The target is the crossover junction endodeoxyribonuclease RuvC from Alphaproteobacteria.

Target sequence: MKGFNLRVIGVDPGLRHTGWGVVEFKNSKIIHIKDGSISPSTKFDDGRRLLEIKNQLQSIINQYNPNMSVIEKIFVGSGSISSLKLGMARGASMVALAEAGLIINELSPKFVKKTVTGYGSASKEQIKSMIEKLLNIVPKNEDSADALAIAISGQHVGNHNKFSFSNGSDGLNLAIAKALVKEENK

Starting minibinder sequence: SRTKRLIKEFAEQQEPRIQHMAQQLSEILAAGGDPRAIERLREAFRRNMGNLFISFMEANGVGKSAATLRRIFNEGFDAFFDRLLRELQ

Here is the predicted structure of the unmutated complex.
Amino acid sequence: MKGFNLRVIGVDPGLRHTGWGVVEFKNSKIIHIKDGSISPSTKFDDGRRLLEIKNQLQSIINQYNPNMSVIEKIFVGSGSISSLKLGMARGASMVALAEAGLIINELSPKFVKKTVTGYGSASKEQIKSMIEKLLNIVPKNEDSADALAIAISGQHVGNHNKFSFSNGSDGLNLAIAKALVKEENK
Amino acid sequence: SRTKRLIKEFAEQQEPRIQHMAQQLSEILAAGGDPRAIERLREAFRRNMGNLFISFMEANGVGKSAATLRRIFNEGFDAFFDRLLRELQ
């Protein structure tokens, strides 16, 4: 089995605030890497605001190098304006994740709550409290706490999608190492 | 060397992306193996993994220029992708 650590970015989309959180699963521990929120200026039109979300997520992915992503499923009722804006922010987030070559795992809010607290109906306060205990940190805000909960829930997804290309990372390593030697011998 | 150890570490962390890429390539081949679709897939993953490689190596203090790191990655990645493509056909 390959010796890699699962590092997951969780995204909680919103046009006003997009929460994000990055955690790593190592040696049966959950390690907090970073969390934050993207809050595009309300002075910009929706298109510019969506671009800001995409660009900042791209920067975060490049900096923290997650190898898996999770975004929460949404269920929208009658087509409200707020539901439409949520969907737009979600789309911008998914574009950033896909552009980075990440598998985009979608998990229900109930599954996320149950994973973090043991209860599918947990309150926001219960989720935040559990995140603080699990990660031994204080999240930057409620949006990033929600995103960390989403990221932690990713631990249960990777086991179902693994393919038997067991020499994949070894092959990539050898190919890049060979290219390195060639470059150094110029 | 330290650089070779960093390359190994980087590649190992890419295993989920490699699996994702291989799945997508298998789907293209099952659909008839359109050469344009194969090359679009190659270019997308070369770009995203190359950006990550450069960021990773720079964060770890490797003193090579971004241009040099990109040449190294692109050559290695394309050799790897060609091998993967042959294996799946």

All structures and binding effects described here are predicted by computation, and none has been measured.

The first variant combines Glu12→Asp with Phe73→Ser, and its predicted affinity is lower than that of the starting design, which remains the current lead. In binder helix 1, Glu12 only grazes the target, whereas Asp12 lies near the like charge of target Asp170. In helix 3, serine gives up the packing of Phe73 against target Ile176, and the binder as a whole shifts. Either repulsion or lost packing could contribute.

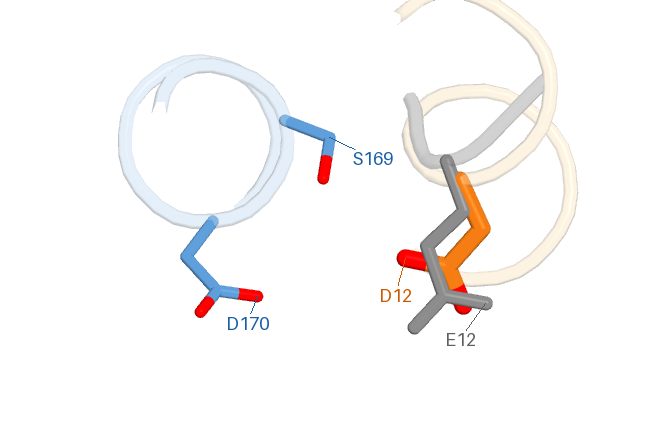
Glu12→Asp near target Ser169 and Asp170, with the old binder laid onto the new pose, the old side chain gray, the new one orange and target residues blue. Dashes in these pictures mark polar contacts in a single prediction; the text goes by what most predictions agree on, which may be fewer bonds.

Glu12→Gly with Arg17→Leu is predicted to be tolerated, without a gain, and is not kept. Binder Arg17, in helix 1, hydrogen-bonds to the backbone of target Pro66 and Ala100, which a leucine side chain cannot do; position 12 stays peripheral. The binder repositions, and new contacts from its Gln14 to target Leu172 and its His20 to target Val157 may offset the loss.

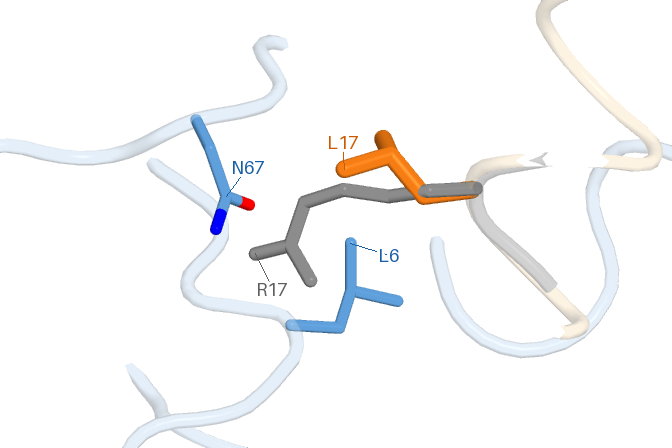
Arg17→Leu beside target Leu6 and Asn67, with the old binder superimposed on the new pose.

In helix 3, Glu75→Asp and Phe80→Tyr leave predicted affinity about the same, so the current lead stands. The shorter aspartate loses the salt bridge to target Lys182. Tyrosine preserves the ring's packing against target Gly171 and Leu172 and adds a hydrogen bond to the backbone of Gly168. The effects may cancel, or both may be small.

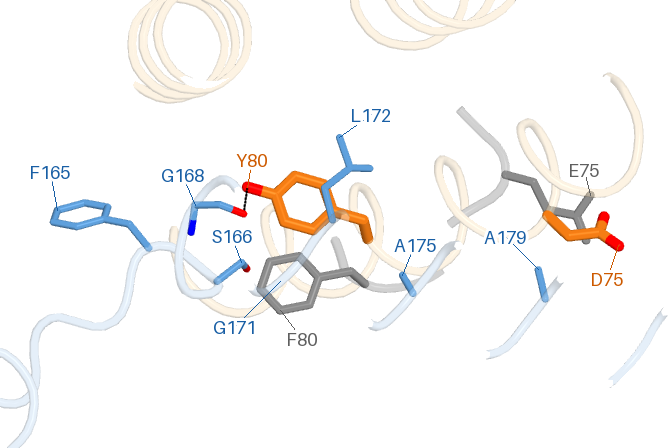
Phe80→Tyr and Glu75→Asp with target residues including Gly168, Gly171, Leu172 and Ala179.

The helix 1 combination Lys8→Tyr, Glu15→His and Gln19→Trp is computed to be highly unfavorable and is discarded. In the current lead, Lys8 lies against target Asn173, Glu15 hydrogen-bonds to target Ser169, and Gln19 meets target Phe163. Three aromatic replacements may fit these sites poorly, but the variant cannot be placed reliably on the target, so its contacts are unknown.

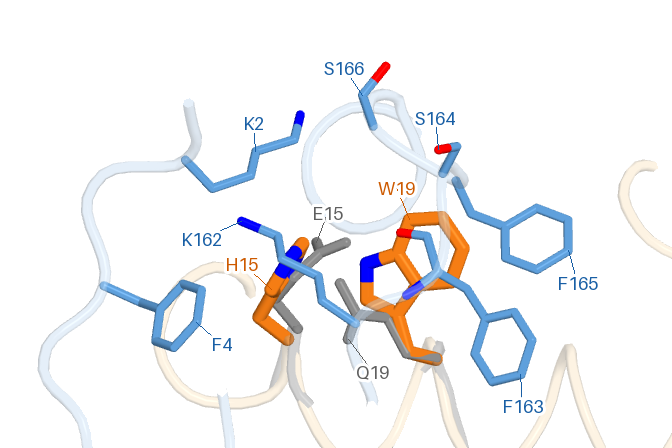
Glu15→His and Gln19→Trp laid onto the earlier design's pose, near target Phe4, Phe163 and Phe165.

Ile72→Trp alone is predicted to be severely damaging. The binder's isoleucine, in helix 3, fits against Ala179, Leu180 and Glu183 on a target helix. With tryptophan no dependable binding arrangement emerges, which suggests that this meeting of helices has no room for an indole ring. Isoleucine is retained.

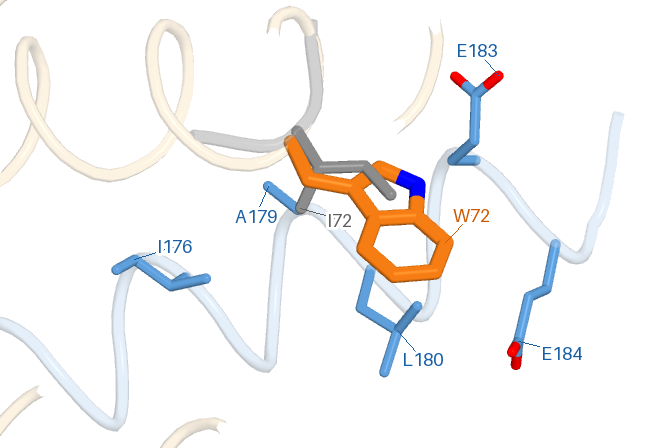
Ile72→Trp laid onto the earlier design's pose, beside target Ile176, Ala179, Leu180 and Glu183.

With Ala44→Thr in helix 2, predicted affinity is higher, and this variant becomes the current lead. Alanine makes no lasting contact, while the larger threonine just reaches target Glu99. Binder Ala11 also gains packing against target Ser169. A modest extension of the interface may be responsible, although such light contacts are only a partial explanation.

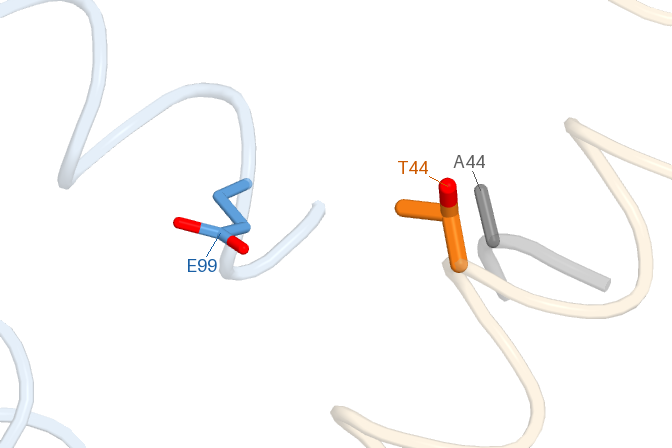
Ala44→Thr next to target Glu99.

Pairing Ser55→Gln with Glu75→Ala is computed to be unfavorable, and neither mutation is adopted. Position 55, in helix 2, loses a faint contact with target Asn62. Alanine at 75 removes the salt bridge to target Lys182 and most of the packing against Ala179. That bridge was lost without net cost in the Asp75 variant, so the cause may also involve Gln55 or the contacts that binder Gln13, Arg17 and Gln19 lose here.

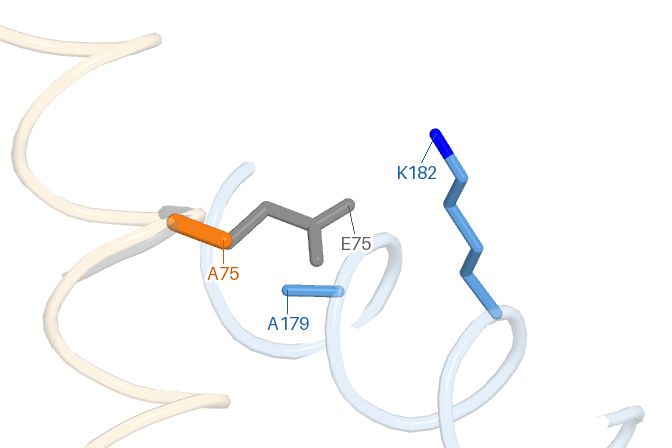
Glu75→Ala opposite target Ala179 and Lys182.

Arg17→His, Phe77→Ile and Leu84→Val together give a much lower predicted affinity and are set aside. Histidine makes neither of arginine's hydrogen bonds to the target backbone. In helix 3, the shorter Val84 largely withdraws from target Phe165, while position 77 remains at the fringe of target Leu172. The binder shifts, and its Glu15 and Pro16 leave target Phe4, so several losses probably add up.

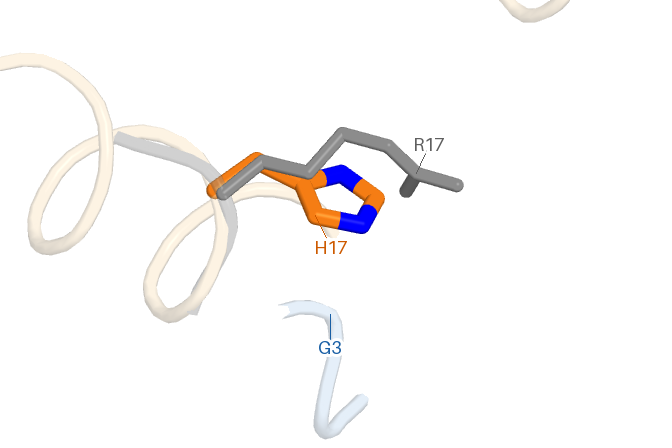
Arg17→His with target Gly3, the old binder overlaid on the new pose.

Lys64→Met, in the binder loop before helix 3, is predicted to be tolerated but offers no advantage, and the current lead is unchanged. Methionine keeps the packing against target Leu180 and gives up the salt bridge to Glu184. That charge pair therefore seems dispensable, as solvent-exposed salt bridges often are.

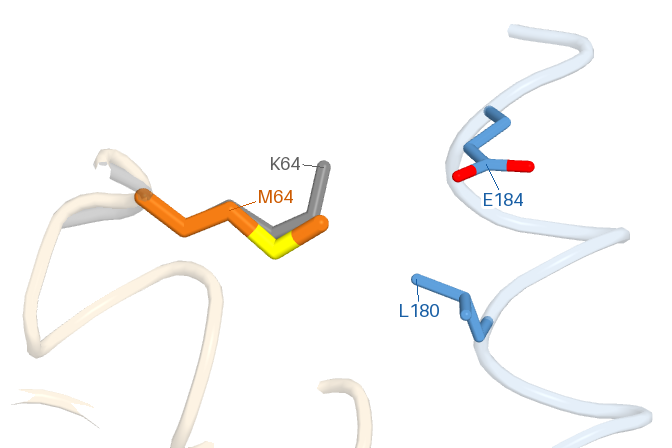
Lys64→Met beside target Leu180 and Glu184.

The pair Asn48→Ala and Lys64→Asn is predicted to be advantageous, and both mutations join Thr44 in the current lead. In helix 2, Ala48 still rests on target Ala100 but loses asparagine's hydrogen bond to the backbone of Glu99. Asn64 disengages from the target, while binder Ile18 gains contact with target Phe165. Smaller side chains may let the binder settle better, but the local contacts do not explain the gain, and neither mutation can be credited separately.

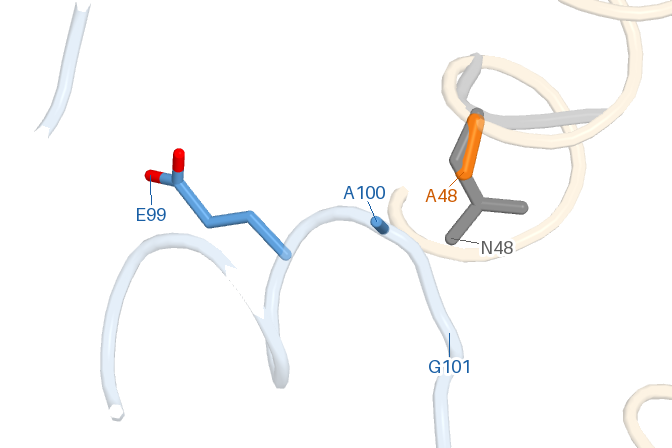
Asn48→Ala against target Glu99, Ala100 and Gly101.

Predicted affinity is essentially unchanged by Glu12→Gln, which is not carried forward. Glutamate lies against target Gly3, whereas glutamine only brushes Gly3, Phe4 and Ser169. The negative charge at this edge position appears to matter little.

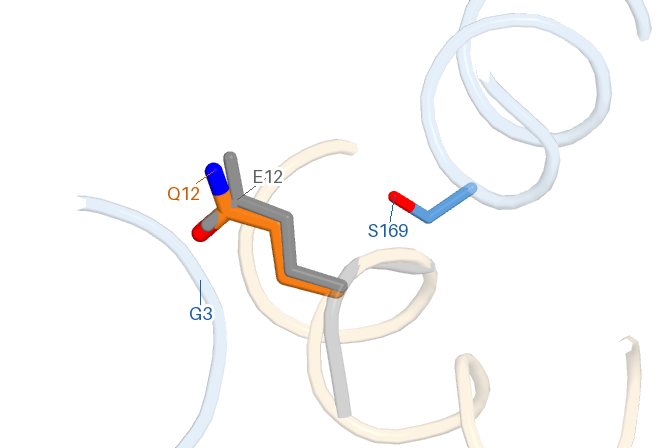
Glu12→Gln near target Gly3 and Ser169.

The adjacent helix 1 mutations Gln14→Tyr and Glu15→Leu are computed to be strongly unfavorable and are dropped. Tyr14 turns a marginal contact with target Asn65 into packing and a hydrogen bond. Leu15 stays against target Gly168 and Ser169, but loses glutamate's hydrogen bonds to their backbone and to the serine hydroxyl, along with its contact with target Phe4. Covering these polar groups without a bonding partner is a plausible cost, though an effect of the tyrosine cannot be excluded.

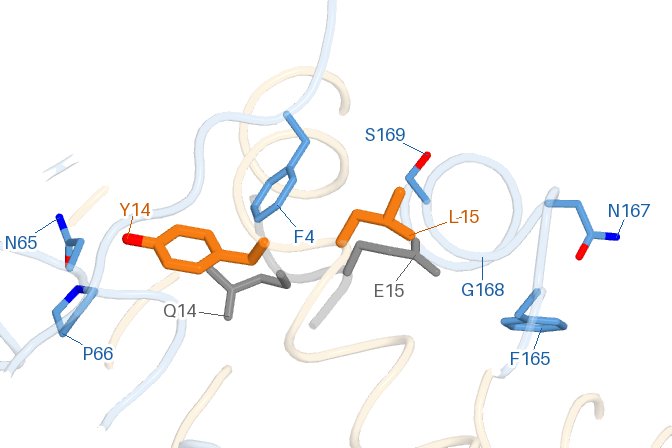
Glu15→Leu and Gln14→Tyr with target residues including Phe4, Asn65, Gly168 and Ser169.

After Leu52→Glu in helix 2, predicted affinity is far lower, so leucine stays. It lies against target Asn62 and Asn65, whereas glutamate finds no stable contact. The binder also moves, drawing its Glu15 and Pro16 away from target Phe4. Although the neighboring target residues are polar, the site seems to suit a nonpolar side chain, perhaps because a carboxylate is costly to remove from water.

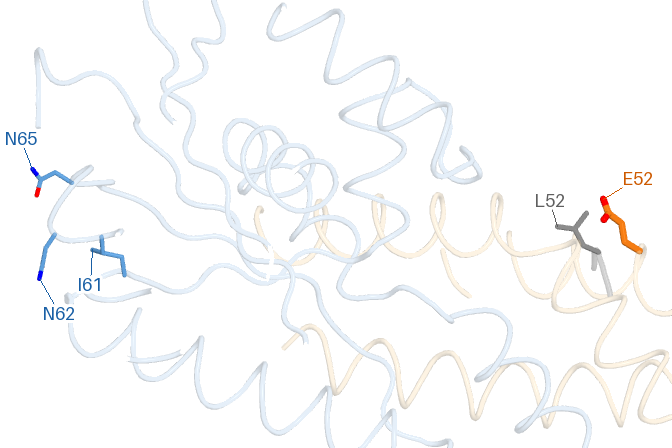
Leu52→Glu facing target Ile61, Asn62 and Asn65.

Ile18→Tyr in helix 1 is computed to be neutral and is not retained. Isoleucine contacts target Phe165, Gly168, Ser169 and Leu172. Tyrosine keeps Gly168, reaches Phe163 and hydrogen-bonds to the backbone of Phe165. This position evidently has room for a ring, which seems to trade one set of contacts for another of similar worth.

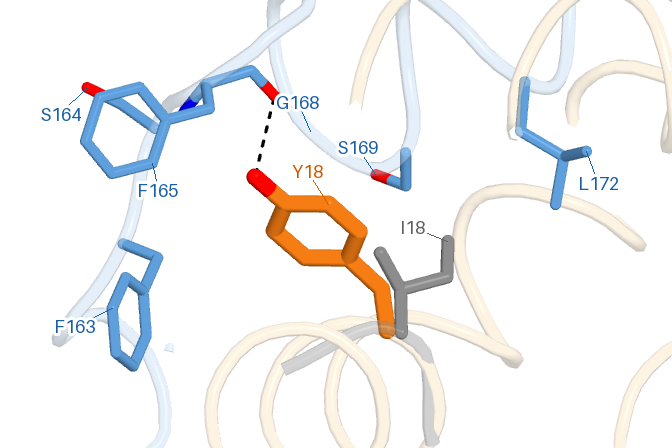
Ile18→Tyr among target Phe163, Phe165, Gly168, Ser169 and Leu172.

Combining Pro16→Leu, Gln23→Arg and Phe73→Val is computed to be favorable, and all three enter the current lead. Leu16 meets target Phe4 and Asn67 as proline did, and may steady helix 1 by restoring a backbone amide hydrogen. Arg23 and Val73 retain only slight contact with target Asn161 and Ile176, respectively. Elsewhere, binder Phe10 now covers Ile176, and binder Gln14 and Met49 reach target Leu172, while some contacts with target Phe165 disappear. This repacking may underlie the gain, which cannot be assigned to one mutation.

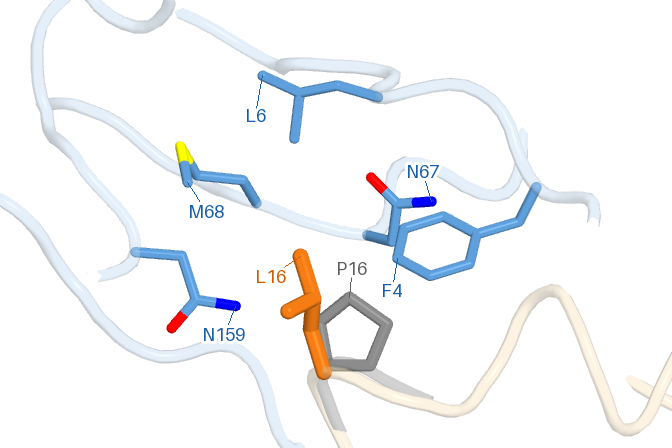
Pro16→Leu beside target Phe4, Leu6 and Asn67.

Arg17→Ser, Ala22→Lys and Ala48→Val are predicted to be very damaging together and are not adopted. Serine lacks the reach that lets arginine bond to the backbone of target Pro66 and Ala100. Lys22, further along helix 1, loses alanine's packing against target Phe165, and Val48 meets target Asn67 instead of Ala100 as the binder shifts. Both the missing hydrogen bonds and the added bulk at the two alanine sites could be responsible.

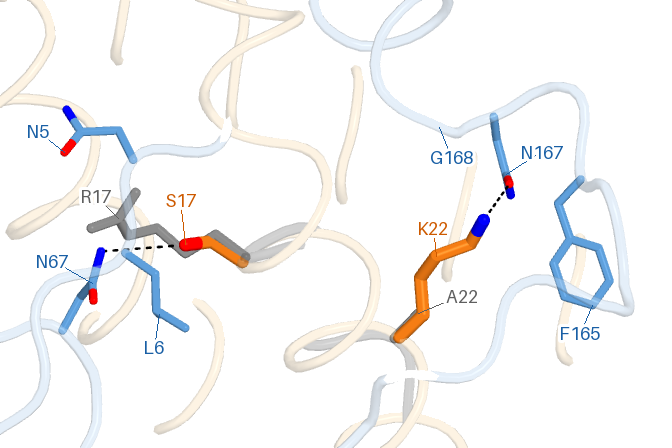
Arg17→Ser and Ala22→Lys near target Asn5, Asn67, Phe165 and Asn167, with the old binder laid onto the new pose.

For His20→Arg, Ala48→Gln and Arg71→Ser, predicted affinity is much lower, and the current lead holds. In helix 1, position 20 exchanges packing against target Ile103 for a hydrogen bond to Asn65. Gln48 leaves target Ala100, and Ser71, in helix 3, forfeits the salt bridge to target Glu183. Binder Leu16 and Arg17 also change partners, so the disruption is too widespread to trace to a single mutation.

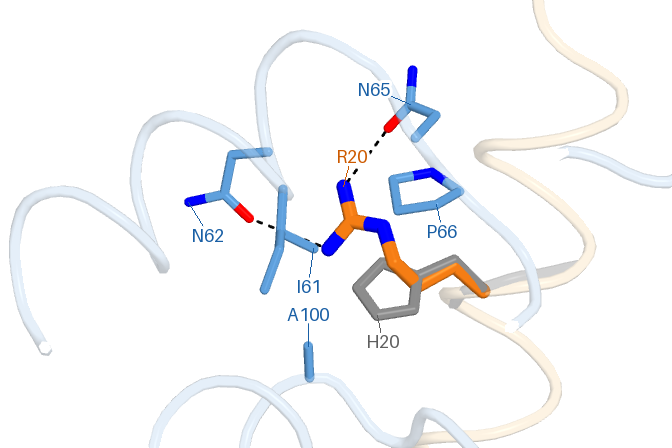
His20→Arg with target Asn62, Asn65, Pro66 and Ala100, the old binder superimposed on the new pose.

His20→Ile with Arg71→Lys is computed to be highly unfavorable and is rejected. The direct contacts do not explain this, since Ile20 still meets target Ile103 and Lys71 still pairs with target Glu183. The cost may be indirect: binder Arg17, Met49 and Leu52 lose packing against target Leu102, Leu172 and Ile61, respectively.

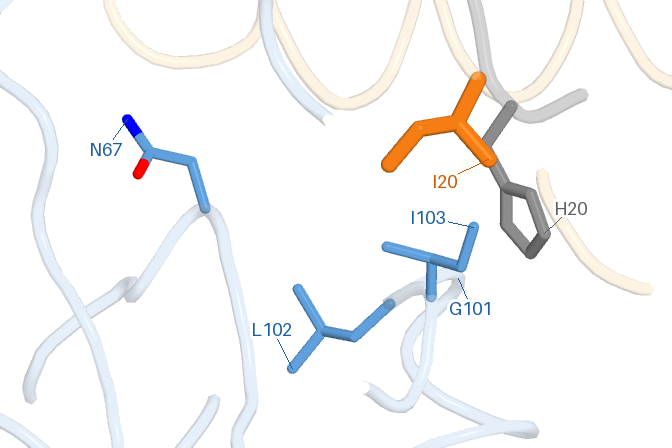
His20→Ile next to target Asn67, Gly101, Leu102 and Ile103.

The best design overall carries Pro16→Leu, Gln23→Arg, Ala44→Thr, Asn48→Ala, Lys64→Asn and Phe73→Val. Its predicted affinity is far higher than that of the starting design, and its interface is modelled with confidence.

Final sequence: SRTKRLIKEFAEQQELRIQHMARQLSEILAAGGDPRAIERLRETFRRAMGNLFISFMEANGVGNSAATLRRIVNEGFDAFFDRLLRELQ

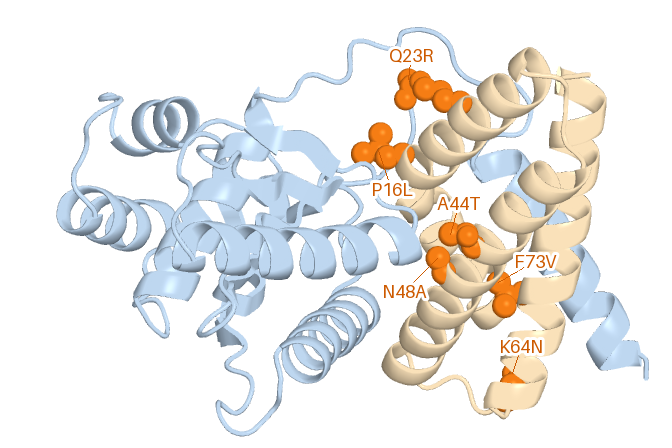
The whole final complex, with the target pale blue, the binder pale orange and the side chains that differ from the start as orange spheres.

The predictions favor a binder that covers the nonpolar helical face formed by target Leu172, Ile176, Ala179 and Leu180. Binder Ile7, Phe10, Ala11, Ile18, Met49, Phe53, Ile72 and Phe80 supply this surface, although several were never varied. Tyrosine is accommodated at 18 and, in a paired mutation, at 80, but tryptophan at 72 is strongly disfavored. Against target Ile61, Asn62 and Asn65, binder position 52 is far better served by leucine than by glutamate.

Among polar contacts, the predictions favor side chains that reach the target's backbone: binder Glu15 at target Ser169, and binder Arg17 at target Pro66 and Ala100. This evidence comes from combined mutations, and one repositioned variant tolerates leucine at 17. Combined mutations likewise support leucine at 16, histidine at 20, arginine at 71 and the small alanine at 22 and 48, while threonine at 44 is favorable on its own. The salt bridge from binder position 64 appears unnecessary. The changes to avoid are chiefly great bulk at 72, negative charge at 52, and replacements at 15 or 17 that surrender backbone hydrogen bonds without compensation.